# Reading a Nanobody Interface, One Swap at a Time

The most distinctive feature of this site is a tryptophan, a broad, flat aromatic side chain on a strand of the target, with a helix rich in charged residues nearby. The target is a bacterial DUF4160 domain-containing protein, and the binder is a nanobody, a single antibody domain that reaches its partner mainly through three loops, CDR1, CDR2 and CDR3. All the structures and binding effects here are computed estimates, and only experiments could confirm them.

Target sequence: MGKIRRGGYVFIFWKGDHTPKHVHIFCNNREIAKWNIQDWALMGGSINMKIYKILLELEKEGGFEEYENQSG

Starting nanobody sequence: QVQLVESGGGLVQAGGSLRLSCAASGITSDDILFAWYRQDPGKQRALVARINVNGRANYDDSVKGRFTISRDNAKNTVHLQMNSLKPEDTAVYYCNAIGDDVIDQYWGQGTQVTVSS

Numbering runs sequentially along each chain, not by an antibody scheme. The tryptophan is target Trp40. In the starting model, binder Ile98 in CDR3 lay against it, while binder Gln105 hydrogen-bonded to the target backbone at Asp39 and Trp40. In CDR2, binder Arg50 hydrogen-bonded to the backbone of target Ile37 and Gln38, and binder Arg56 to that of target Glu59. Binder Asp31, in CDR1, formed a salt bridge with target Lys60. Each mutant below is compared with the working design, the best found up to that point.

## 1. Positions 54, 98 and 102

The first mutant combined asparagine 54 to valine in CDR2 with isoleucine 98 to valine and valine 102 to serine in CDR3. For this variant, the predicted strength of binding grew, and it became the working design.

Asn54 had made only slight contact with target Lys60, whereas Val54 rested against it. Position 98 stayed against target Trp40, and position 102 remained at the edge of target Met49 and Tyr52. Elsewhere, binder Asn52 gained a hydrogen bond to the backbone of target Glu59 and Arg56 gained contact with target Gly62, while Ile103 lost its contact with Met49. Valine's nonpolar surface may suit the carbon chain of Lys60, but three swaps arrived together, so none can be given the credit.

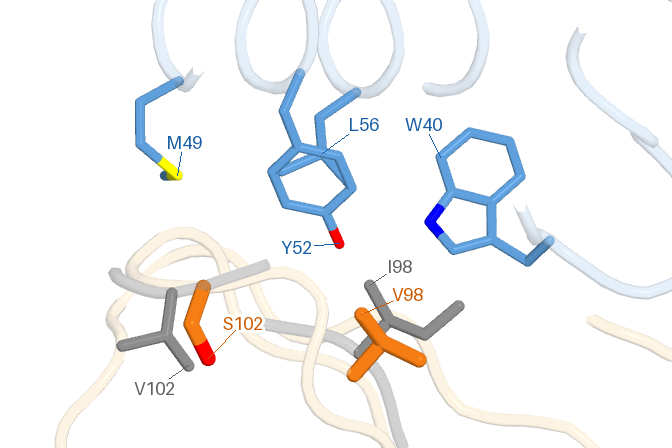
Isoleucine 98 to valine and valine 102 to serine, old side chains in gray and new ones in orange, with target Trp40, Met49, Tyr52 and Leu56 in blue. Dashes in these pictures mark polar contacts in a single prediction; the text counts only contacts that most of the models share.

## 2. Positions 50, 99 and 102

This mutant carried arginine 50 to glutamine in CDR2, plus glycine 99 to proline and serine 102 to proline in CDR3. For this variant, the interface with the target was predicted to bind far worse, and the working design stayed as it was.

Arg50 had hydrogen-bonded to the backbone of target Ile37 and Gln38. The backbone of Gly99 had bonded to target Tyr52, and Ser102 had touched Met49 and Tyr52 only lightly. With the swaps in place, the model could not settle on a reliable placement, so there are no new contacts to compare. Glutamine lacks arginine's charge and proline stiffens a loop, so either kind of change could be to blame; the trio does not separate them.

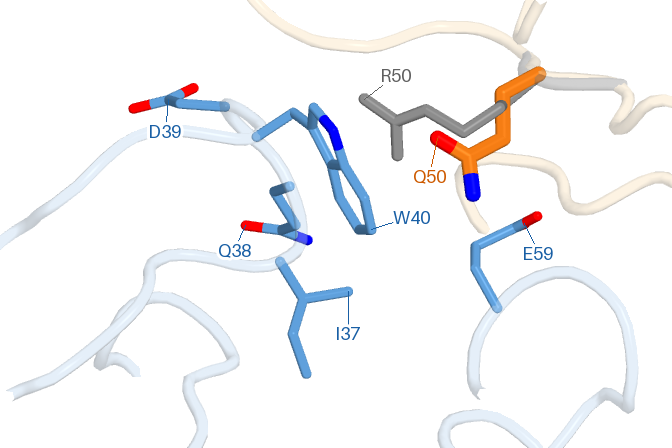
Arginine 50 to glutamine, with the variant laid onto the earlier design's pose, near target Ile37, Gln38, Asp39, Trp40 and Glu59.

## 3. Position 58

Here the only swap was asparagine 58 to leucine, at the end of CDR2. It rendered the binder more potent at binding the target, by the model's estimate, and was carried forward.

Asn58 had rested against target Glu65; Leu58 lay against target Glu68 instead. Two contacts also appeared elsewhere: binder Tyr37 hydrogen-bonded to target Asp39, and binder Arg50 formed a salt bridge with target Glu59. Leucine is larger and less polar than asparagine, which may suit this edge of the interface, though its own new contact looks modest beside the predicted gain.

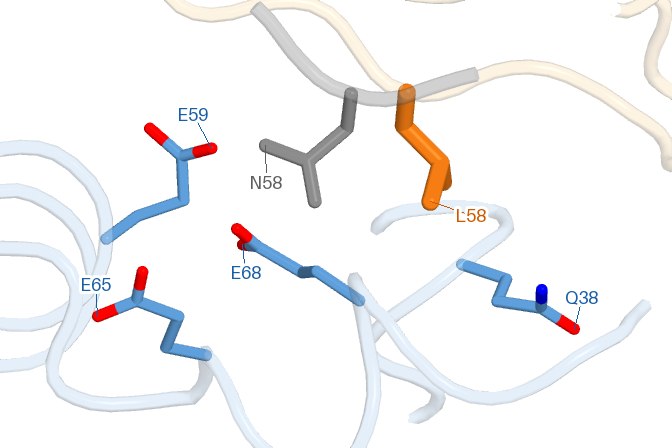
Asparagine 58 to leucine, near target Gln38, Glu59, Glu65 and Glu68.

## 4. Position 33

This mutant tested leucine 33 to arginine in CDR1. With that swap, the binder's engagement with the target would likely be preserved: the prediction was about level, and the working design did not change.

Leu33 had rested against target Trp40. Arg33 kept that contact, reached target Leu56 and Glu59, and formed a salt bridge with Glu59. Binder Arg56 also came to lie against target Glu65. In exchange, binder Asn52 lost its hydrogen bond to Glu59, Val54 its contact with Lys60, and Gln105 its bond to the backbone of Asp39. The new charge pairing was probably offset by these losses.

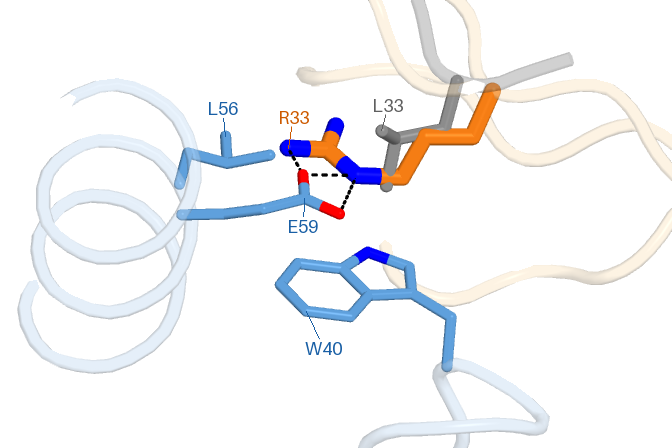
Leucine 33 to arginine, near target Trp40, Leu56 and Glu59.

## 5. Position 58 again

The next mutant took the new leucine 58 to tyrosine. In summary, for this swap and binding to the target, the predicted direction was neither up nor down, and leucine was kept.

Leu58 had lain against target Glu68. Tyr58 turned to target Gln38 instead, resting against it and forming a hydrogen bond. Tyrosine is also larger than the original asparagine and offers a ring, so one set of favorable contacts may simply have replaced another.

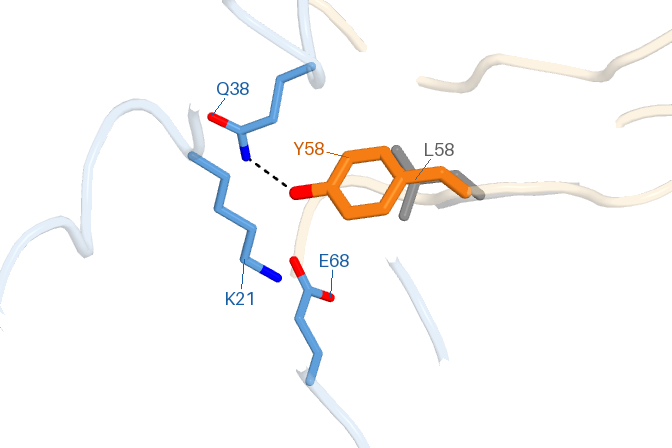
Leucine 58 to tyrosine, near target Lys21, Gln38 and Glu68.

## 6. Position 56

This mutant had one swap in CDR2, arginine 56 to tyrosine. When it was tried, binding to the target dropped sharply, per the model, and the working design was retained.

Arg56 had rested against target Gly62, in a neighborhood that includes the acidic residues Glu59, Glu61 and Glu65. With Tyr56, the model gave no trustworthy arrangement of the two proteins. Tyrosine cannot supply arginine's positive charge, which may matter among so many acids; the one contact seen beforehand would not by itself account for so large a fall.

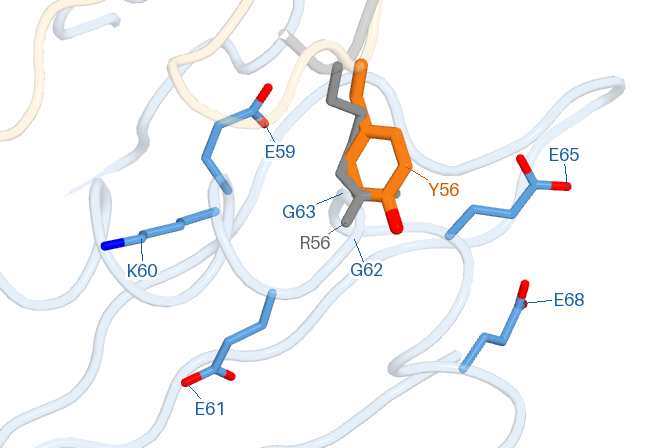
Arginine 56 to tyrosine, near target Glu59, Lys60, Glu61, Gly62, Gly63, Glu65 and Glu68.

## 7. Position 105

Near the end of CDR3, this mutant changed glutamine 105 to histidine. For this variant, the predicted strength of binding grew, and histidine entered the working design.

Gln105 had hydrogen-bonded to the target backbone at Asp39 and Trp40. His105 kept both bonds and also lay against the side chain of Trp40. Elsewhere, binder Arg56 gained a hydrogen bond to the backbone of target Lys60. The likely advantage is that histidine can hydrogen-bond as glutamine does while also offering an aromatic ring to the tryptophan.

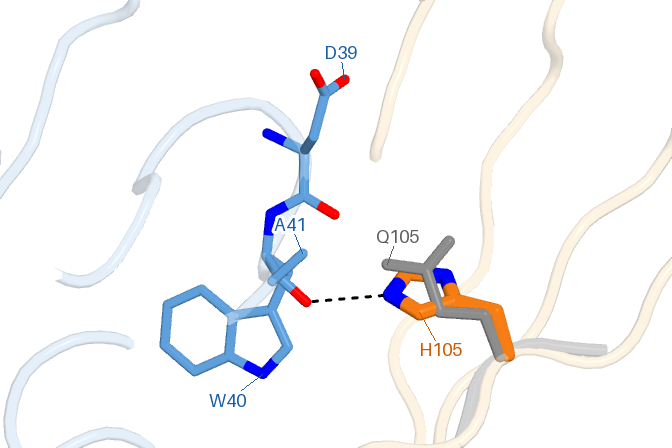
Glutamine 105 to histidine, near target Asp39, Trp40 and Ala41.

## 8. Positions 33, 34 and 103

This mutant joined leucine 33 to arginine and phenylalanine 34 to methionine, both in CDR1, with isoleucine 103 to proline in CDR3. For this variant, the interface with the target was predicted to bind worse, and it was set aside.

Arg33 again stayed on target Trp40 and formed a salt bridge with Glu59. Position 34 made no lasting contact before or after. Pro103 still rested against target Trp35 and Tyr52, as Ile103 had, and the backbone of Ser102 gained a hydrogen bond to Tyr52. However, His105 lost its contact with the Trp40 side chain. That loss may have contributed, but the trio leaves open which swap caused it.

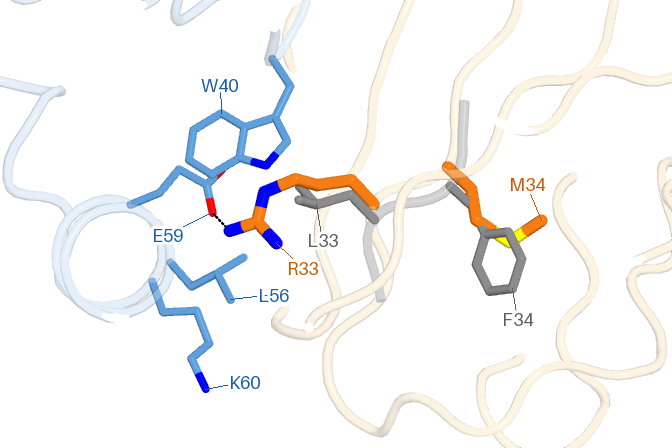
Leucine 33 to arginine and phenylalanine 34 to methionine, near target Trp40, Leu56, Glu59 and Lys60.

## 9. Positions 57, 99 and 103

The swaps here were alanine 57 to threonine in CDR2, with glycine 99 to aspartate and isoleucine 103 to proline in CDR3. Together they rendered the binder less potent at binding the target, according to the prediction, and the working design stood.

Position 57 made no lasting contact in either form. The backbone at 99 kept its hydrogen bond to target Tyr52, and Pro103 kept its place against Trp35 and Tyr52. Binder Asp100 even gained a salt bridge with target Lys53, and the Ser102 backbone a bond to Tyr52. The one listed loss was the hydrogen bond from binder Tyr37 to target Asp39, which seems too little to explain the result with any confidence.

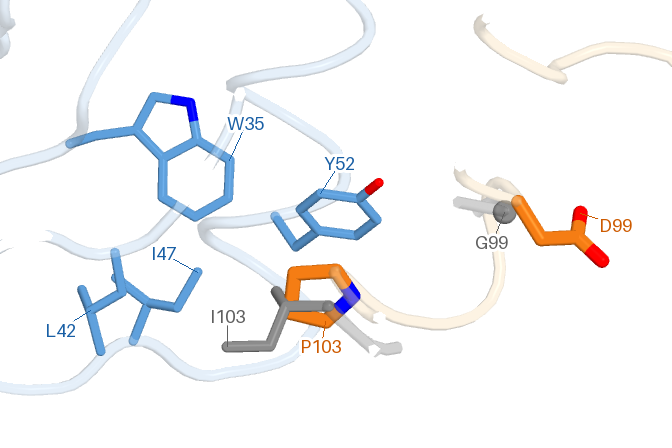
Isoleucine 103 to proline and glycine 99 to aspartate, near target Trp35, Leu42, Ile47 and Tyr52.

## 10. Positions 31, 99 and 103

This mutant brought together aspartate 31 to asparagine in CDR1, and glycine 99 to threonine and isoleucine 103 to proline in CDR3. With these swaps, the binder's engagement with the target would likely be impaired, and nothing was carried forward.

Asp31 had formed a salt bridge with target Lys60; Asn31 lay against target Leu56 instead. The backbone at 99 kept its bond to Tyr52, but Pro103 touched only Tyr52, no longer Trp35. Binder Leu33 gained contact with Leu56 and the Ser102 backbone a bond to Tyr52, while Tyr37 lost its bond to Asp39. Asparagine has no charge to pair with a lysine, a plausible part of the cost, though not one this trio can isolate.

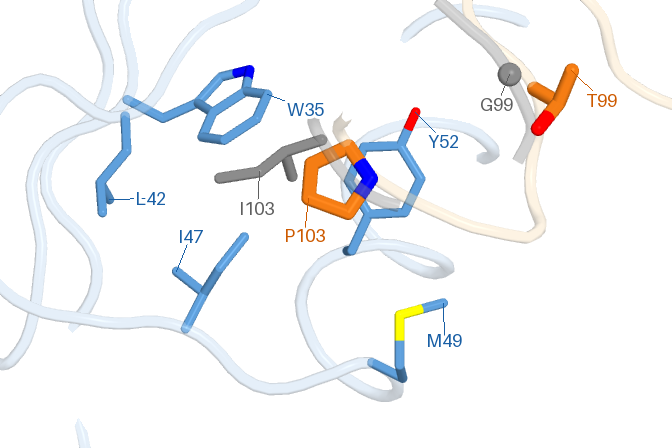
Isoleucine 103 to proline and glycine 99 to threonine, near target Trp35, Leu42, Ile47, Met49 and Tyr52.

## 11. Positions 56, 98 and 101

Here arginine 56 to tyrosine returned, alongside valine 98 to isoleucine and aspartate 101 to leucine in CDR3. In summary, for these swaps and binding to the target, the predicted direction was steeply downward, and the working design was unchanged.

By this stage Arg56 was doing more: it hydrogen-bonded to the backbone of target Lys60, rested against Gly62 and formed a salt bridge with Glu65. Val98 sat against Trp40, and Asp101 only grazed Met49. The mutant yielded no dependable placement. Tyrosine cannot form arginine's salt bridge, and the same swap had fallen just as hard alone, so it probably accounts for much of the drop; the other two remain unjudged.

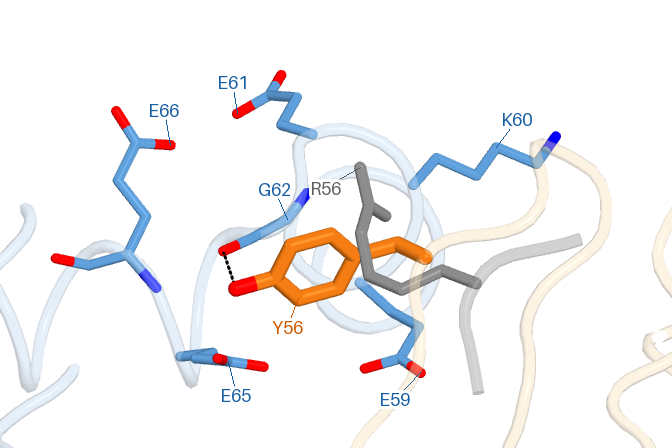
Arginine 56 to tyrosine, near target Glu59, Lys60, Glu61, Gly62, Glu65 and Glu66.

## 12. Position 99

This mutant isolated glycine 99 to aspartate. When it was tried, binding to the target dropped sharply, per the model, and glycine stayed.

The contacts do not explain this. The backbone at 99 still bonded to target Tyr52, and there were gains: binder Asp101 formed a salt bridge with target Lys53, the Ser102 backbone bonded to Tyr52, and Ile103 reached target Ile47. One possibility is that the loop needs glycine's small size and flexibility here. Oddly, the trio containing this same swap had fallen less far, a reminder that the sizes of these predictions are uncertain.

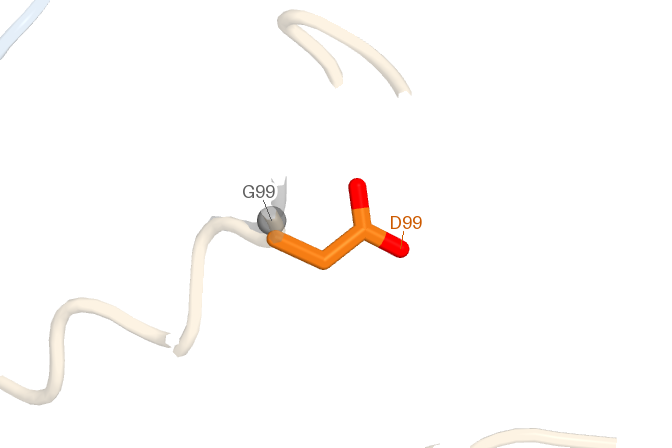
Glycine 99 to aspartate, with no target residue close enough to be drawn.

## 13. Positions 99, 100 and 102

Three CDR3 swaps came together in this mutant: glycine 99 to tyrosine, aspartate 100 to glutamate and serine 102 to threonine. For this variant, the predicted strength of binding shrank greatly, and the working design remained.

Beforehand, the backbones of Gly99 and Asp100 had hydrogen-bonded to target Tyr52 and Lys53, and Ser102 had only brushed Met49 and Tyr52. Afterwards the model offered no reliable complex. Tyrosine is far bulkier than glycine and may have disturbed the loop, but this mutant alone cannot single it out.

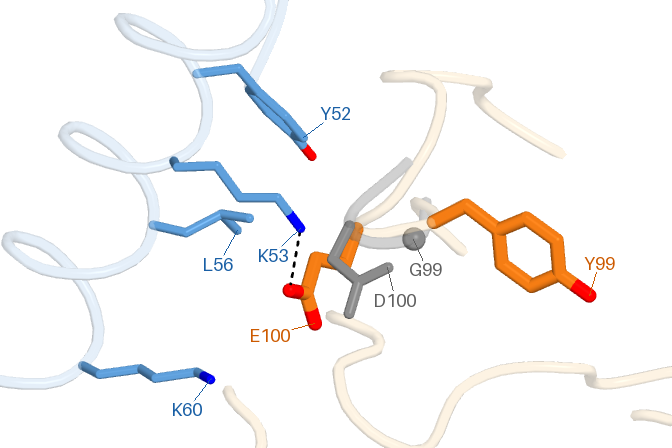
Aspartate 100 to glutamate and glycine 99 to tyrosine, near target Tyr52, Lys53, Leu56 and Lys60.

## 14. Position 55

This mutant held a single CDR2 swap, glycine 55 to aspartate. For this variant, the interface with the target was predicted to bind no differently, and the working design was kept.

Neither Gly55 nor Asp55 made lasting contact with the target, which probably explains why the swap mattered so little. The salt bridge between binder Arg50 and target Glu59 did disappear from the model, yet the prediction held level.

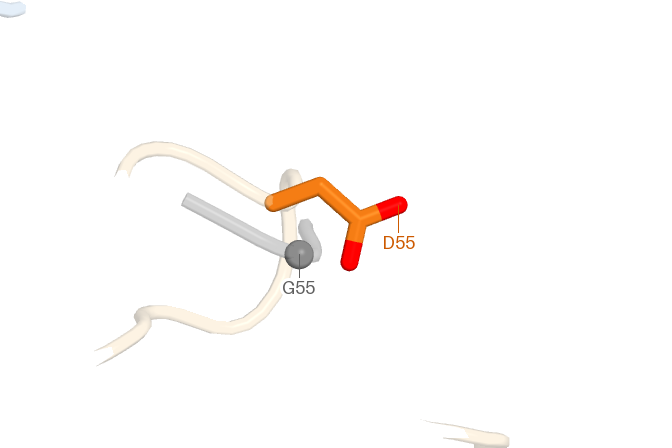
Glycine 55 to aspartate, with no target residue close enough to be drawn.

## 15. Positions 31, 54 and 58

This mutant combined aspartate 31 to asparagine in CDR1 with valine 54 to glutamate and leucine 58 to phenylalanine in CDR2. Together they rendered the binder neither more nor less potent at binding the target, by prediction, and none was adopted.

Asn31 again gave up the salt bridge with target Lys60 and lay against Leu56, which binder Leu33 also reached. Glu54 rested against Lys60, where Val54 had made only slight contact. Phe58 kept Leu58's contact with target Gln38 and added Glu68. A new negative charge beside Lys60 may have made up for the one lost at position 31, though the swaps were not tested apart.

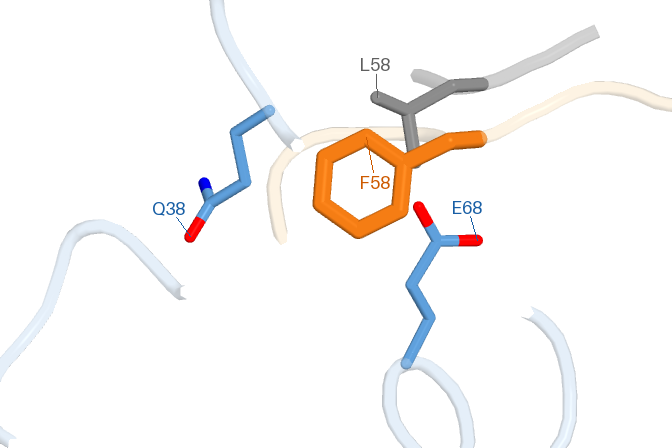
Leucine 58 to phenylalanine, near target Gln38 and Glu68.

## 16. Position 100

Here aspartate 100 to glutamate was tried alone in CDR3. With this swap, the binder's engagement with the target would likely be preserved, and aspartate was retained.

The residue's backbone hydrogen-bonded to target Lys53 both before and after, and binder Leu33 gained contact with target Glu59. Since the bond comes from the backbone and both side chains are acidic, a level result is unsurprising.

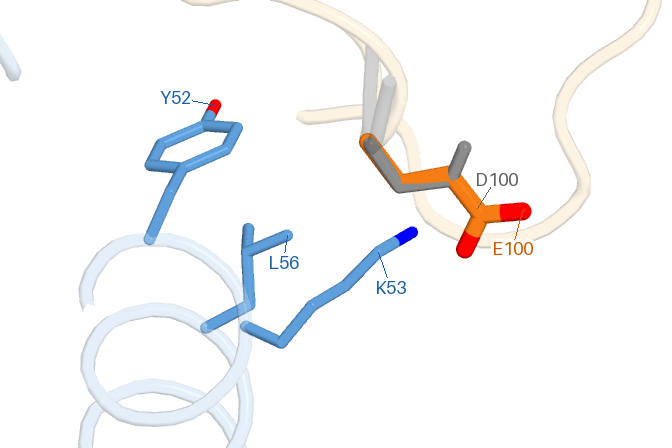
Aspartate 100 to glutamate, near target Tyr52, Lys53 and Leu56.

## 17. Position 50

This mutant changed arginine 50 to leucine in CDR2. In summary, for this swap and binding to the target, the predicted direction was steeply downward, and arginine stayed.

Arg50 had hydrogen-bonded to the backbone of target Ile37 and Gln38, rested against Gln38 and formed a salt bridge with Glu59. With Leu50, no credible placement emerged. Leucine's side chain can form neither hydrogen bonds nor salt bridges, so all of that polar contact would be lost.

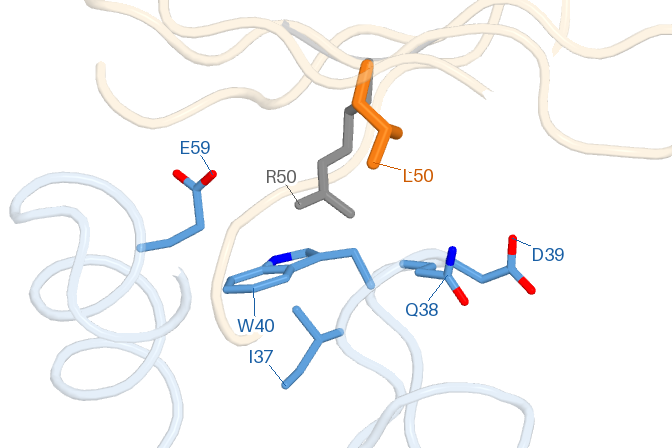
Arginine 50 to leucine, with the variant laid onto the earlier design's pose, near target Ile37, Gln38, Asp39, Trp40 and Glu59.

## The design that stood at the end

The overall best was the mutant that introduced His105. It differs from the start by Val54, Leu58, Val98, Ser102 and His105, and it is predicted to bind far better than the starting design. Confidence in its modelled interface is only moderate.

Final nanobody sequence: QVQLVESGGGLVQAGGSLRLSCAASGITSDDILFAWYRQDPGKQRALVARINVVGRALYDDSVKGRFTISRDNAKNTVHLQMNSLKPEDTAVYYCNAVGDDSIDHYWGQGTQVTVSS

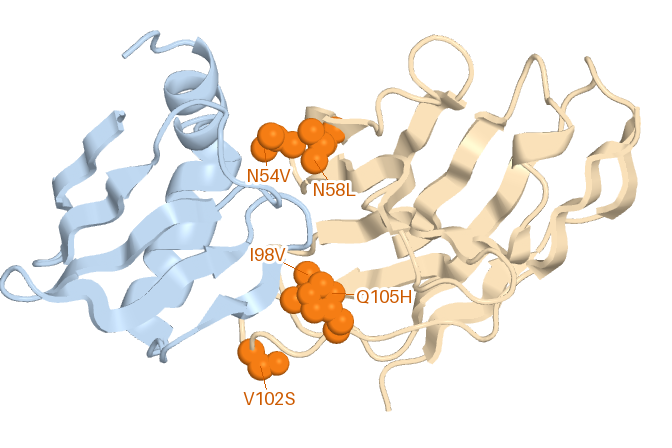
The whole final complex, with the target in pale blue, the binder in pale orange, and the side chains that differ from the start shown as orange spheres.

## What this target wants from a binder

The predictions favor a binder that holds the strand around target Trp40 and the charged helix beside it at the same time. Two CDR2 arginines appear to carry much of this. Arg50 serves the backbone at Ile37 and Gln38 along with Glu59, and Arg56 serves the acidic stretch near Glu65. Leucine at 50 and tyrosine at 56 each brought a steep predicted fall alone, so a long, positively charged side chain is the choice to keep at both.

Around Trp40, the predictions favor histidine at 105, which pairs hydrogen bonding with an aromatic ring. Valine at 98 sits well against the tryptophan, but its advantage over isoleucine was never isolated. Position 33 accepted leucine or arginine about equally when tested alone.

At position 58, leucine was predicted to improve on asparagine. Tyrosine matched leucine, and phenylalanine did so in company, so a larger, less polar side chain seems to be what counts. Near Lys60, valine at 54 arrived in a favorable trio and glutamate there was tolerated in another. The salt bridge from Asp31 looks useful but perhaps replaceable, since asparagine appeared once in a weaker trio and once in a level one.

In CDR3, glycine at 99 is best left alone: aspartate was costly by itself, and proline, threonine and tyrosine appeared only in mutants predicted to be weaker. Position 100 accepts either acid. Proline at 103 is best avoided for now, with some doubt, because it featured in three weaker mutants but never alone. Finally, more contacts did not always mean a better prediction, so a new salt bridge is a reason to test a swap, not proof that it helps.